# Nanobody swaps against 3-isopropylmalate dehydratase

A tryptophan sat among the aromatic side chains of a largely helical site on the target, 3-isopropylmalate dehydratase from Flavobacteriaceae (possibly one domain of it). All complexes were modelled, so structures and binding outcomes alike are predictions rather than measurements.

Target: MIQIKDKNGENVEVANLTQAIEQADYFRNFAHSDKLFEKFDRKRQAYWQDMYEKLVAISNLDVEQTKK

Starting nanobody, numbered sequentially: QVQLVESGGGLVQAGGSLRLSCAASGNSLRNYLAGWYRQTPGSQRELVATILKLAVFSAGNTNYVDSVKGRFTISGDNAKNTVYLQMSSLKPEDTAVYYCNLPLFDRSGRPTGSYWGQGTQVTVSS

Backbone model:
Amino acid sequence: MIQIKDKNGENVEVANLTQAIEQADYFRNFAHSDKLFEKFDRKRQAYWQDMYEKLVAISNLDVEQTKK
Amino acid sequence: QVQLVESGGGLVQAGGSLRLSCAASGNSLRNYLAGWYRQTPGSQRELVATILKLAVFSAGNTNYVDSVKGRFTISGDNAKNTVYLQMSSLKPEDTAVYYCNLPLFDRSGRPTGSYWGQGTQVTVSS
């Protein structure tokens, strides 16, 4: 079980690192076509960009540890 | 086809509370992006609150417009296939028609449909 502190400072448990990276990757790029949602889309993209980076860093740390 | 039914609107005094409900027919709510929107006559629709719930993460991702932060809470009840907007400390400025929108997603995060409710009137008297 992986725990990550999200952009809001809350602890979030992640059940599956591969699926979580895929979903974070989708939503960091997600935007409505309607301009009325632009401010919320930017905020959501920033949240998921931060989550994506943290998840990828965990994945890369595992790789770096196995190189020893 | 999924249908959304909104309820819980009405007339309330300033400082009061209401809970709006958006009930989905047919599908289990597992992976979804729900939003509550409001609109007054002559104005553009305003996004009020959203919740993104993805089953692989333990917590939902919520966002609120600044004017309702600390007063409104968006949540979901998977057992009832319903998304809620709990509104507290209501102000006359919150008077509007409130609409629910429910984009759904599969396990991979791909959209599978997006649905709108009919709107429910909220009126806050001073």

Each mutant was built on the running best and compared with it. Swaps always refer to the binder.

## L54T/F105W/G109V/P111M

In CDR2, Leu54 lay against target Gln23, Phe27 and Trp48. In CDR3, Phe105 met target Tyr26 and Phe27, Gly109 grazed both, and Pro111 brushed Tyr26. For predicted binding, the combination was highly detrimental. No reliable complex emerged. Threonine may have covered the aromatics poorly, or the bulkier CDR3 may have crowded them.

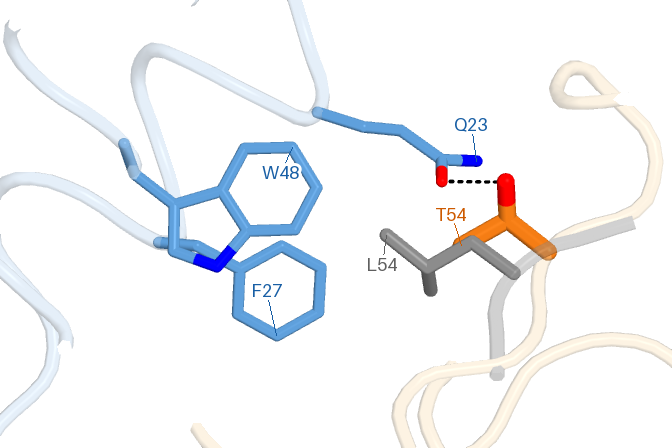
L54T beside target Gln23, Phe27 and Trp48, with the old side chain gray, the new one orange and target residues blue. In every panel, a dashed line is a polar contact in that particular model; a bond that most other predictions lack is treated as absent in the text.

## L54A/F57D/F105L/R107S

Leu54 and Phe105 flanked target Phe27, while Phe57 in CDR2 nestled among target Val12, Val14, Ala20, Trp48, Met51 and Leu55. The Arg107 backbone hydrogen-bonded to target Gln23. The computed call was much worse, and the binder could not be placed with confidence. Burying a charged aspartate in a greasy pocket was a plausible cause, though not an isolated one.

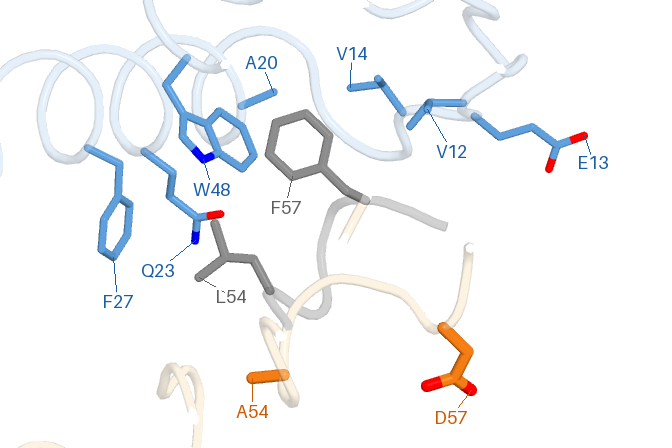
F57D and L54A, overlaid on the earlier pose, near target Val14, Phe27 and Trp48.

## G109V

Gly109 only skimmed target Tyr26 and Phe27. Judged against the running best, the mutant's predicted hold was neither firmer nor looser. Valine reached target Phe30, but Phe105 left target Tyr26 and Arg107 lost its bond to target Gln23. Gain and losses may have cancelled, and the starting design stayed.

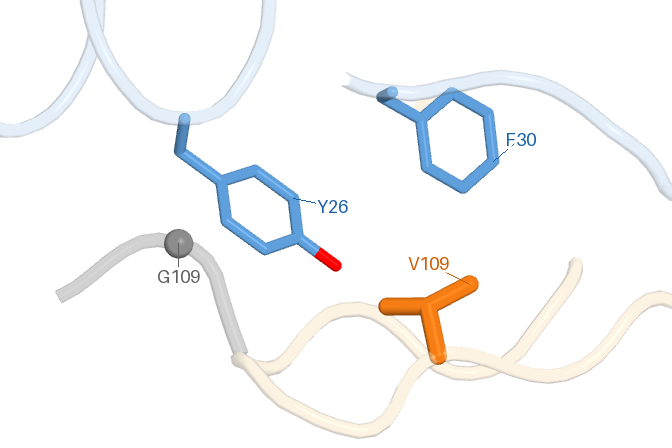
G109V with target Tyr26 and Phe30, the old binder overlaid on the new pose.

## P103E

Pro103, in CDR3, had no lasting contact with the target. Replacing it greatly strengthened the modelled association. Glutamate hydrogen-bonded to His32 in a target loop. A carboxylate suits a histidine's ring NH, so it probably added a polar anchor, although releasing proline's backbone constraint could also have helped. This mutant became the running best.

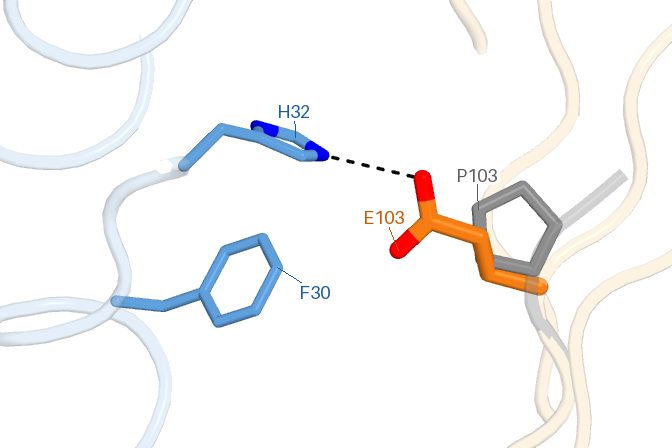
P103E near target Phe30 and His32.

## S108G

Ser108, in CDR3, lightly touched target Glu22, Gln23 and Tyr26. In the model, the mutant was seemingly a weaker binder. Glycine kept only a faint contact with Glu22. Such marginal contacts explained little, but the loop may have become more flexible.

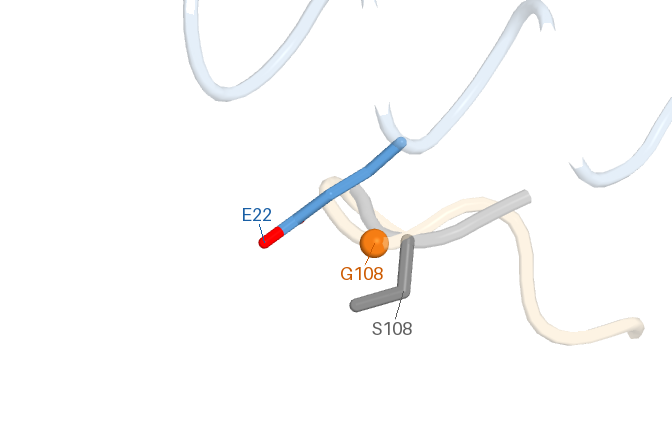
S108G next to target Glu22.

## F57N

Phe57 filled the pocket between the target's strand valines and its helical Ala20, Trp48, Met51 and Leu55. For predicted binding, F57N was severely detrimental, leaving no dependable complex. This lone swap showed how much the position mattered: a small polar amide presumably could neither fill the pocket nor make up for the water it shed.

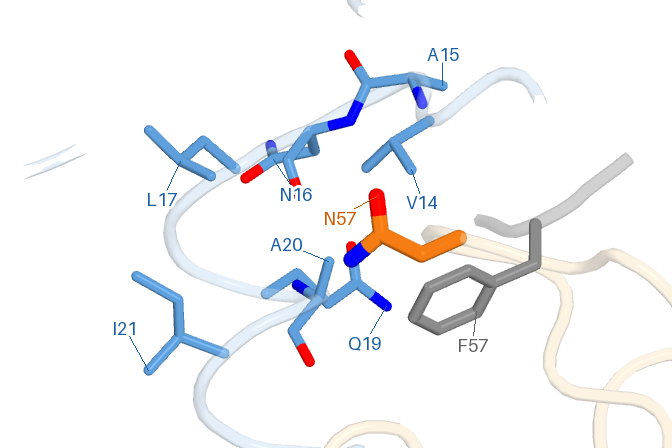
F57N, overlaid on the earlier pose, near target Val14, Leu17 and Ala20.

## S108N

Ser108 again sat at the fringe of target Glu22, Gln23 and Tyr26. The computed call was no real difference, and serine stayed. Asparagine merely brushed Glu22, as glycine had. That similarity suggested glycine's cost had come from backbone behaviour rather than lost contacts.

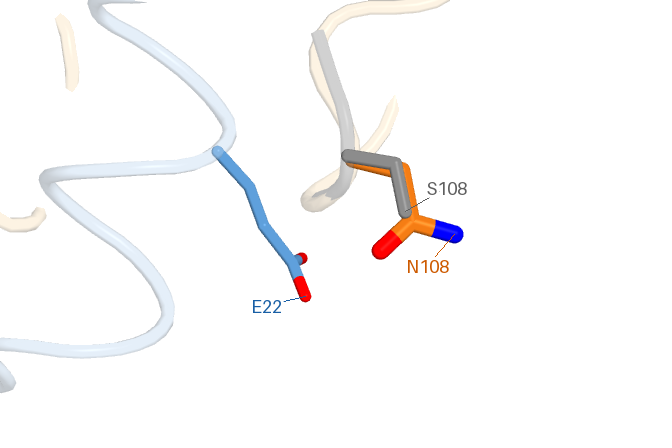
S108N next to target Glu22.

## L52I/V56T/E103N/P111F

In CDR2, Leu52 rested on target Phe27 and Trp48, and Val56 paired backbones with target Ala15 while touching Asn16, Gln19 and Ala20. Glu103 bonded to target His32, and Pro111 grazed Tyr26. The mutant's predicted hold was far looser, with no trustworthy placement. Losing the glutamate was one candidate cause, and reshaping the CDR2 side chains another.

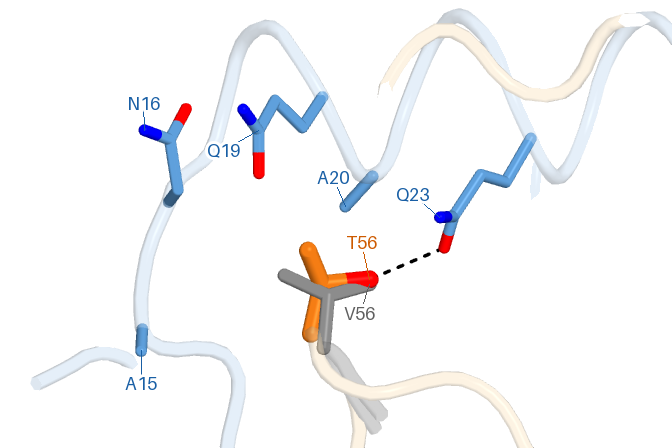
V56T among target Ala15, Asn16, Gln19 and Ala20.

## L52I/S58N/E103K/F105M

Leu52 and Phe105 shared target Phe27, Glu103 engaged target His32, and Ser58 in CDR2 hydrogen-bonded to the backbone of target Glu13. Together, the swaps sharply weakened the modelled association, and no binding mode was resolved. Lysine cannot accept a hydrogen bond as glutamate does, and methionine lacks a ring, so several losses may have compounded.

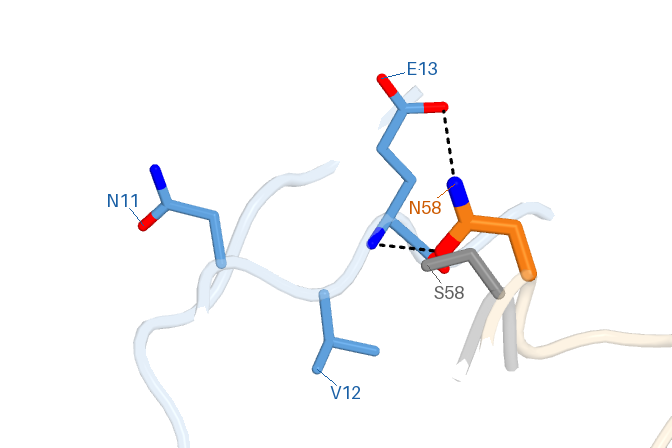
S58N beside target Asn11, Val12 and Glu13.

## G109V with Glu103 present

Gly109 now skimmed target Gln23, Tyr26 and Phe27. In the model, this mutant was seemingly a stronger binder. Valine settled against those same residues, although Leu54 let go of Gln23. The swap had been neutral earlier, so Glu103 perhaps positioned the loop to let valine cover this helix face. P103E/G109V became the running best.

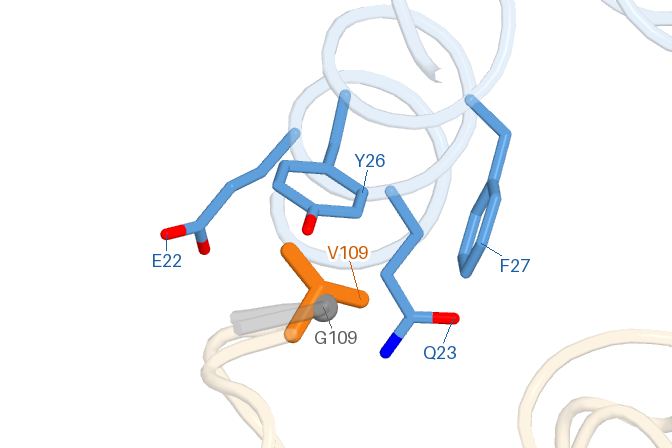
G109V by target Glu22, Gln23, Tyr26 and Phe27.

## E103Y/R107S/V109G/G113D

Glu103 bonded to target His32, Arg107 touched target Gln19 and bonded to Gln23, and Val109 covered target Gln23, Tyr26 and Phe27. Gly113, in CDR3, had no steady partner. For predicted binding, the set was strongly detrimental.

Tyrosine leaned on His32 without the hydrogen bond, serine kept only the Gln23 backbone bond, glycine hardly reached the helix, and aspartate found nothing. Undoing both earlier gains probably outweighed contacts picked up elsewhere, including a bond from binder Thr50 to target Arg44.

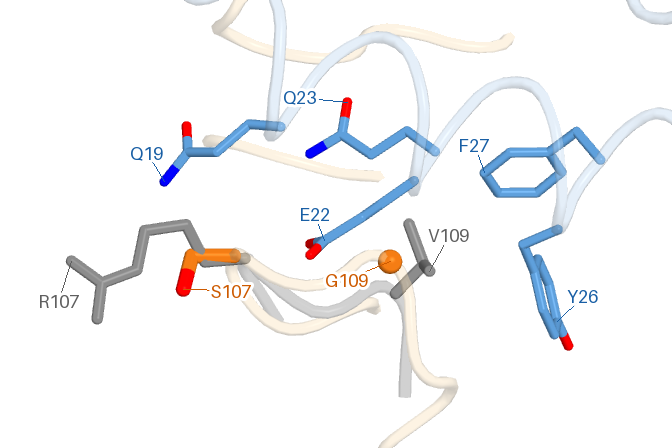
V109G and R107S along target Gln19, Gln23, Tyr26 and Phe27.

## V56L

Val56 paired backbones with target Ala15 and lay against Asn16, Gln19 and Ala20. The computed call was essentially no difference. Leucine preserved the pairing and traded side-chain contact with Asn16 for Ala15 and Gln23, while binder Ala59 met target Val12. The position apparently had room for either aliphatic residue, and valine stayed.

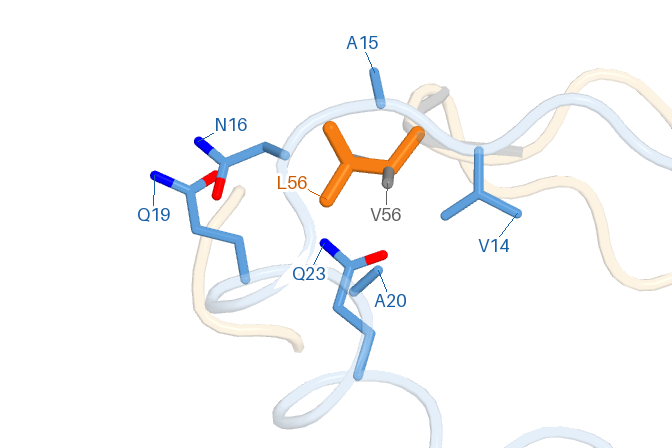
V56L among target Ala15, Asn16, Gln19, Ala20 and Gln23.

## S58L/F105K/S108T/P111D

Ser58 bonded to target Glu13 and Phe105 rested on target Phe27, while Ser108 and Pro111 grazed target Glu22 and Tyr26 respectively. The mutant's predicted hold was much looser, and its position was uncertain. Leucine removed a hydrogen-bonding hydroxyl and lysine brought charge to an aromatic patch, either of which might have hurt.

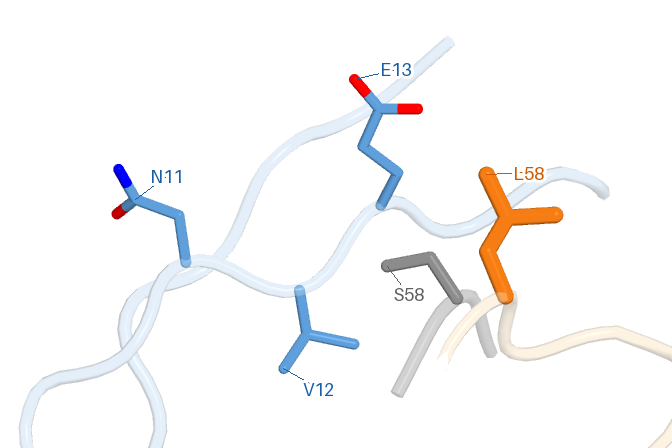
S58L beside target Asn11, Val12 and Glu13.

## L52Y/E103K/F105W/V109T

Leu52, Phe105 and Val109 all converged on target Phe27, and Glu103 held target His32. The swaps greatly weakened the modelled association, and no credible complex formed. Larger rings may have overfilled the space around Phe27, but the simultaneous charge reversal beside His32 prevented singling out a cause.

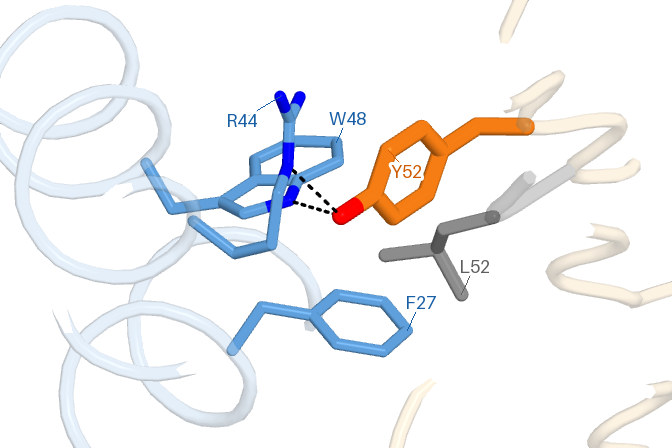
L52Y near target Phe27, Arg44 and Trp48.

## S58D

Ser58 met the target strand at Glu13, bonding to its backbone through both main chain and hydroxyl. In the model, the mutant was seemingly a weaker binder. Aspartate retained hydrogen bonding but put a negative charge near the glutamate's own, so repulsion was the likely cost. Nearby, Val56 shifted from target Gln19 toward Ala15.

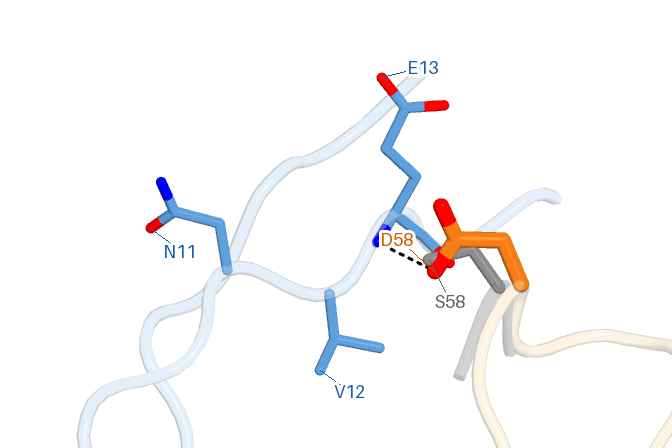
S58D beside target Asn11, Val12 and Glu13.

## L52M/V56Q/F57G/R107L

Leu52 touched target Phe27 and Trp48, Val56 adjoined target Ala15, Phe57 occupied the hydrophobic pocket, and Arg107 met target Gln19 and Gln23. For predicted binding, the combination was very detrimental, and the binder found no convincing seat. Glycine would have emptied the pocket, which fitted the F57N result, though the other swaps may have contributed.

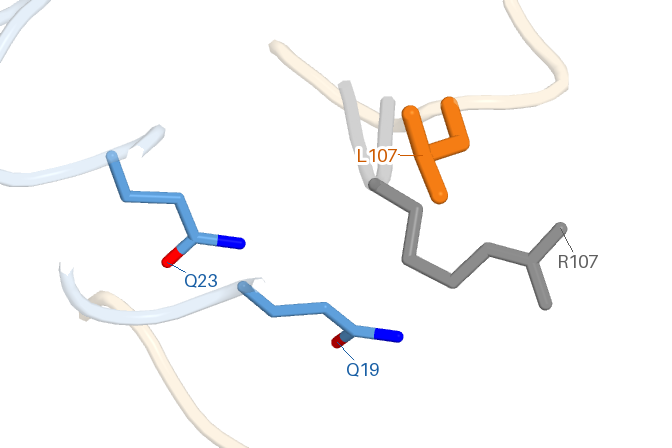
R107L, overlaid on the earlier pose, with target Gln19 and Gln23.

## R107Y/S108G/P111R/S114A

Arg107 touched target Gln19 and bonded through its backbone to Gln23. Ser108 and Pro111 brushed target Glu22 and Tyr26 respectively, and Ser114, also in CDR3, had no steady contact. The computed call was better, and the set was kept.

Tyr107 preserved the Gln23 bond, Gly108 skimmed target Gln23, Tyr26 and Phe27, Arg111 grazed target Tyr26 and His32, and Ala114 stayed clear. Phe105 gained target Phe30, Leu54 regained Gln23, and Val109 exchanged Phe27 for Glu22, while binder Tyr37 left target Phe37. The loop may have resettled as a whole. No single swap could be credited, and S108G alone had been unfavorable.

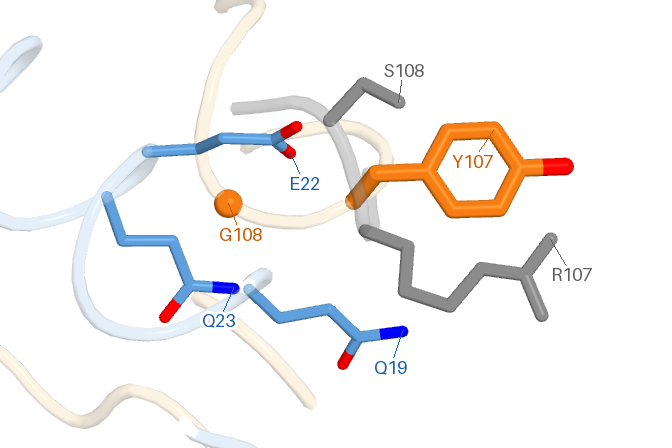
R107Y and S108G by target Gln19, Glu22 and Gln23.

## The resulting design

The overall best was P103E/R107Y/S108G/G109V/P111R/S114A, with every retained swap in CDR3. It was predicted to bind far better than the start, through a confidently modelled interface.

Final nanobody: QVQLVESGGGLVQAGGSLRLSCAASGNSLRNYLAGWYRQTPGSQRELVATILKLAVFSAGNTNYVDSVKGRFTISGDNAKNTVYLQMSSLKPEDTAVYYCNLELFDYGVRRTGAYWGQGTQVTVSS

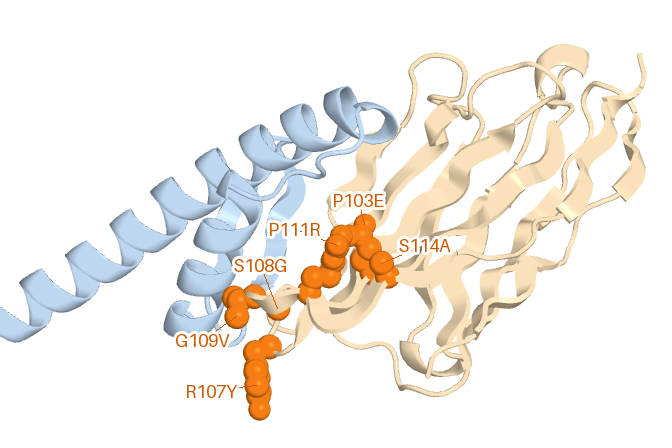
The whole final complex, with the target pale blue, the binder pale orange and side chains that differ from the start as orange spheres.

## What the target wants

The predictions favored a large hydrophobic residue at binder position 57, where phenylalanine filled the pocket beside target Trp48. Binder Leu52, Leu54 and Phe105 covered the aromatics around target Phe27, though none was tested alone. Binder positions 56 and 58 paired backbones with target Ala15 and Glu13, with valine or leucine suiting the former and serine the latter.

In CDR3, the models favored glutamate at 103 for target His32 and, alongside it, valine at 109 against target Gln23 and Tyr26. Position 107 bonded to Gln23 through its backbone and accepted different side chains. The unchanged framework completed the interface, with binder Leu47, Thr50, Asn63 and Val65 around target Phe40, Asn61 bonded to target Trp48, and Arg45 salt-bridged to target Asp34.

The predictions argued against small or polar residues at binder position 57, negative charge at 58, glycine at 108 on its own, and changing several core contacts at once.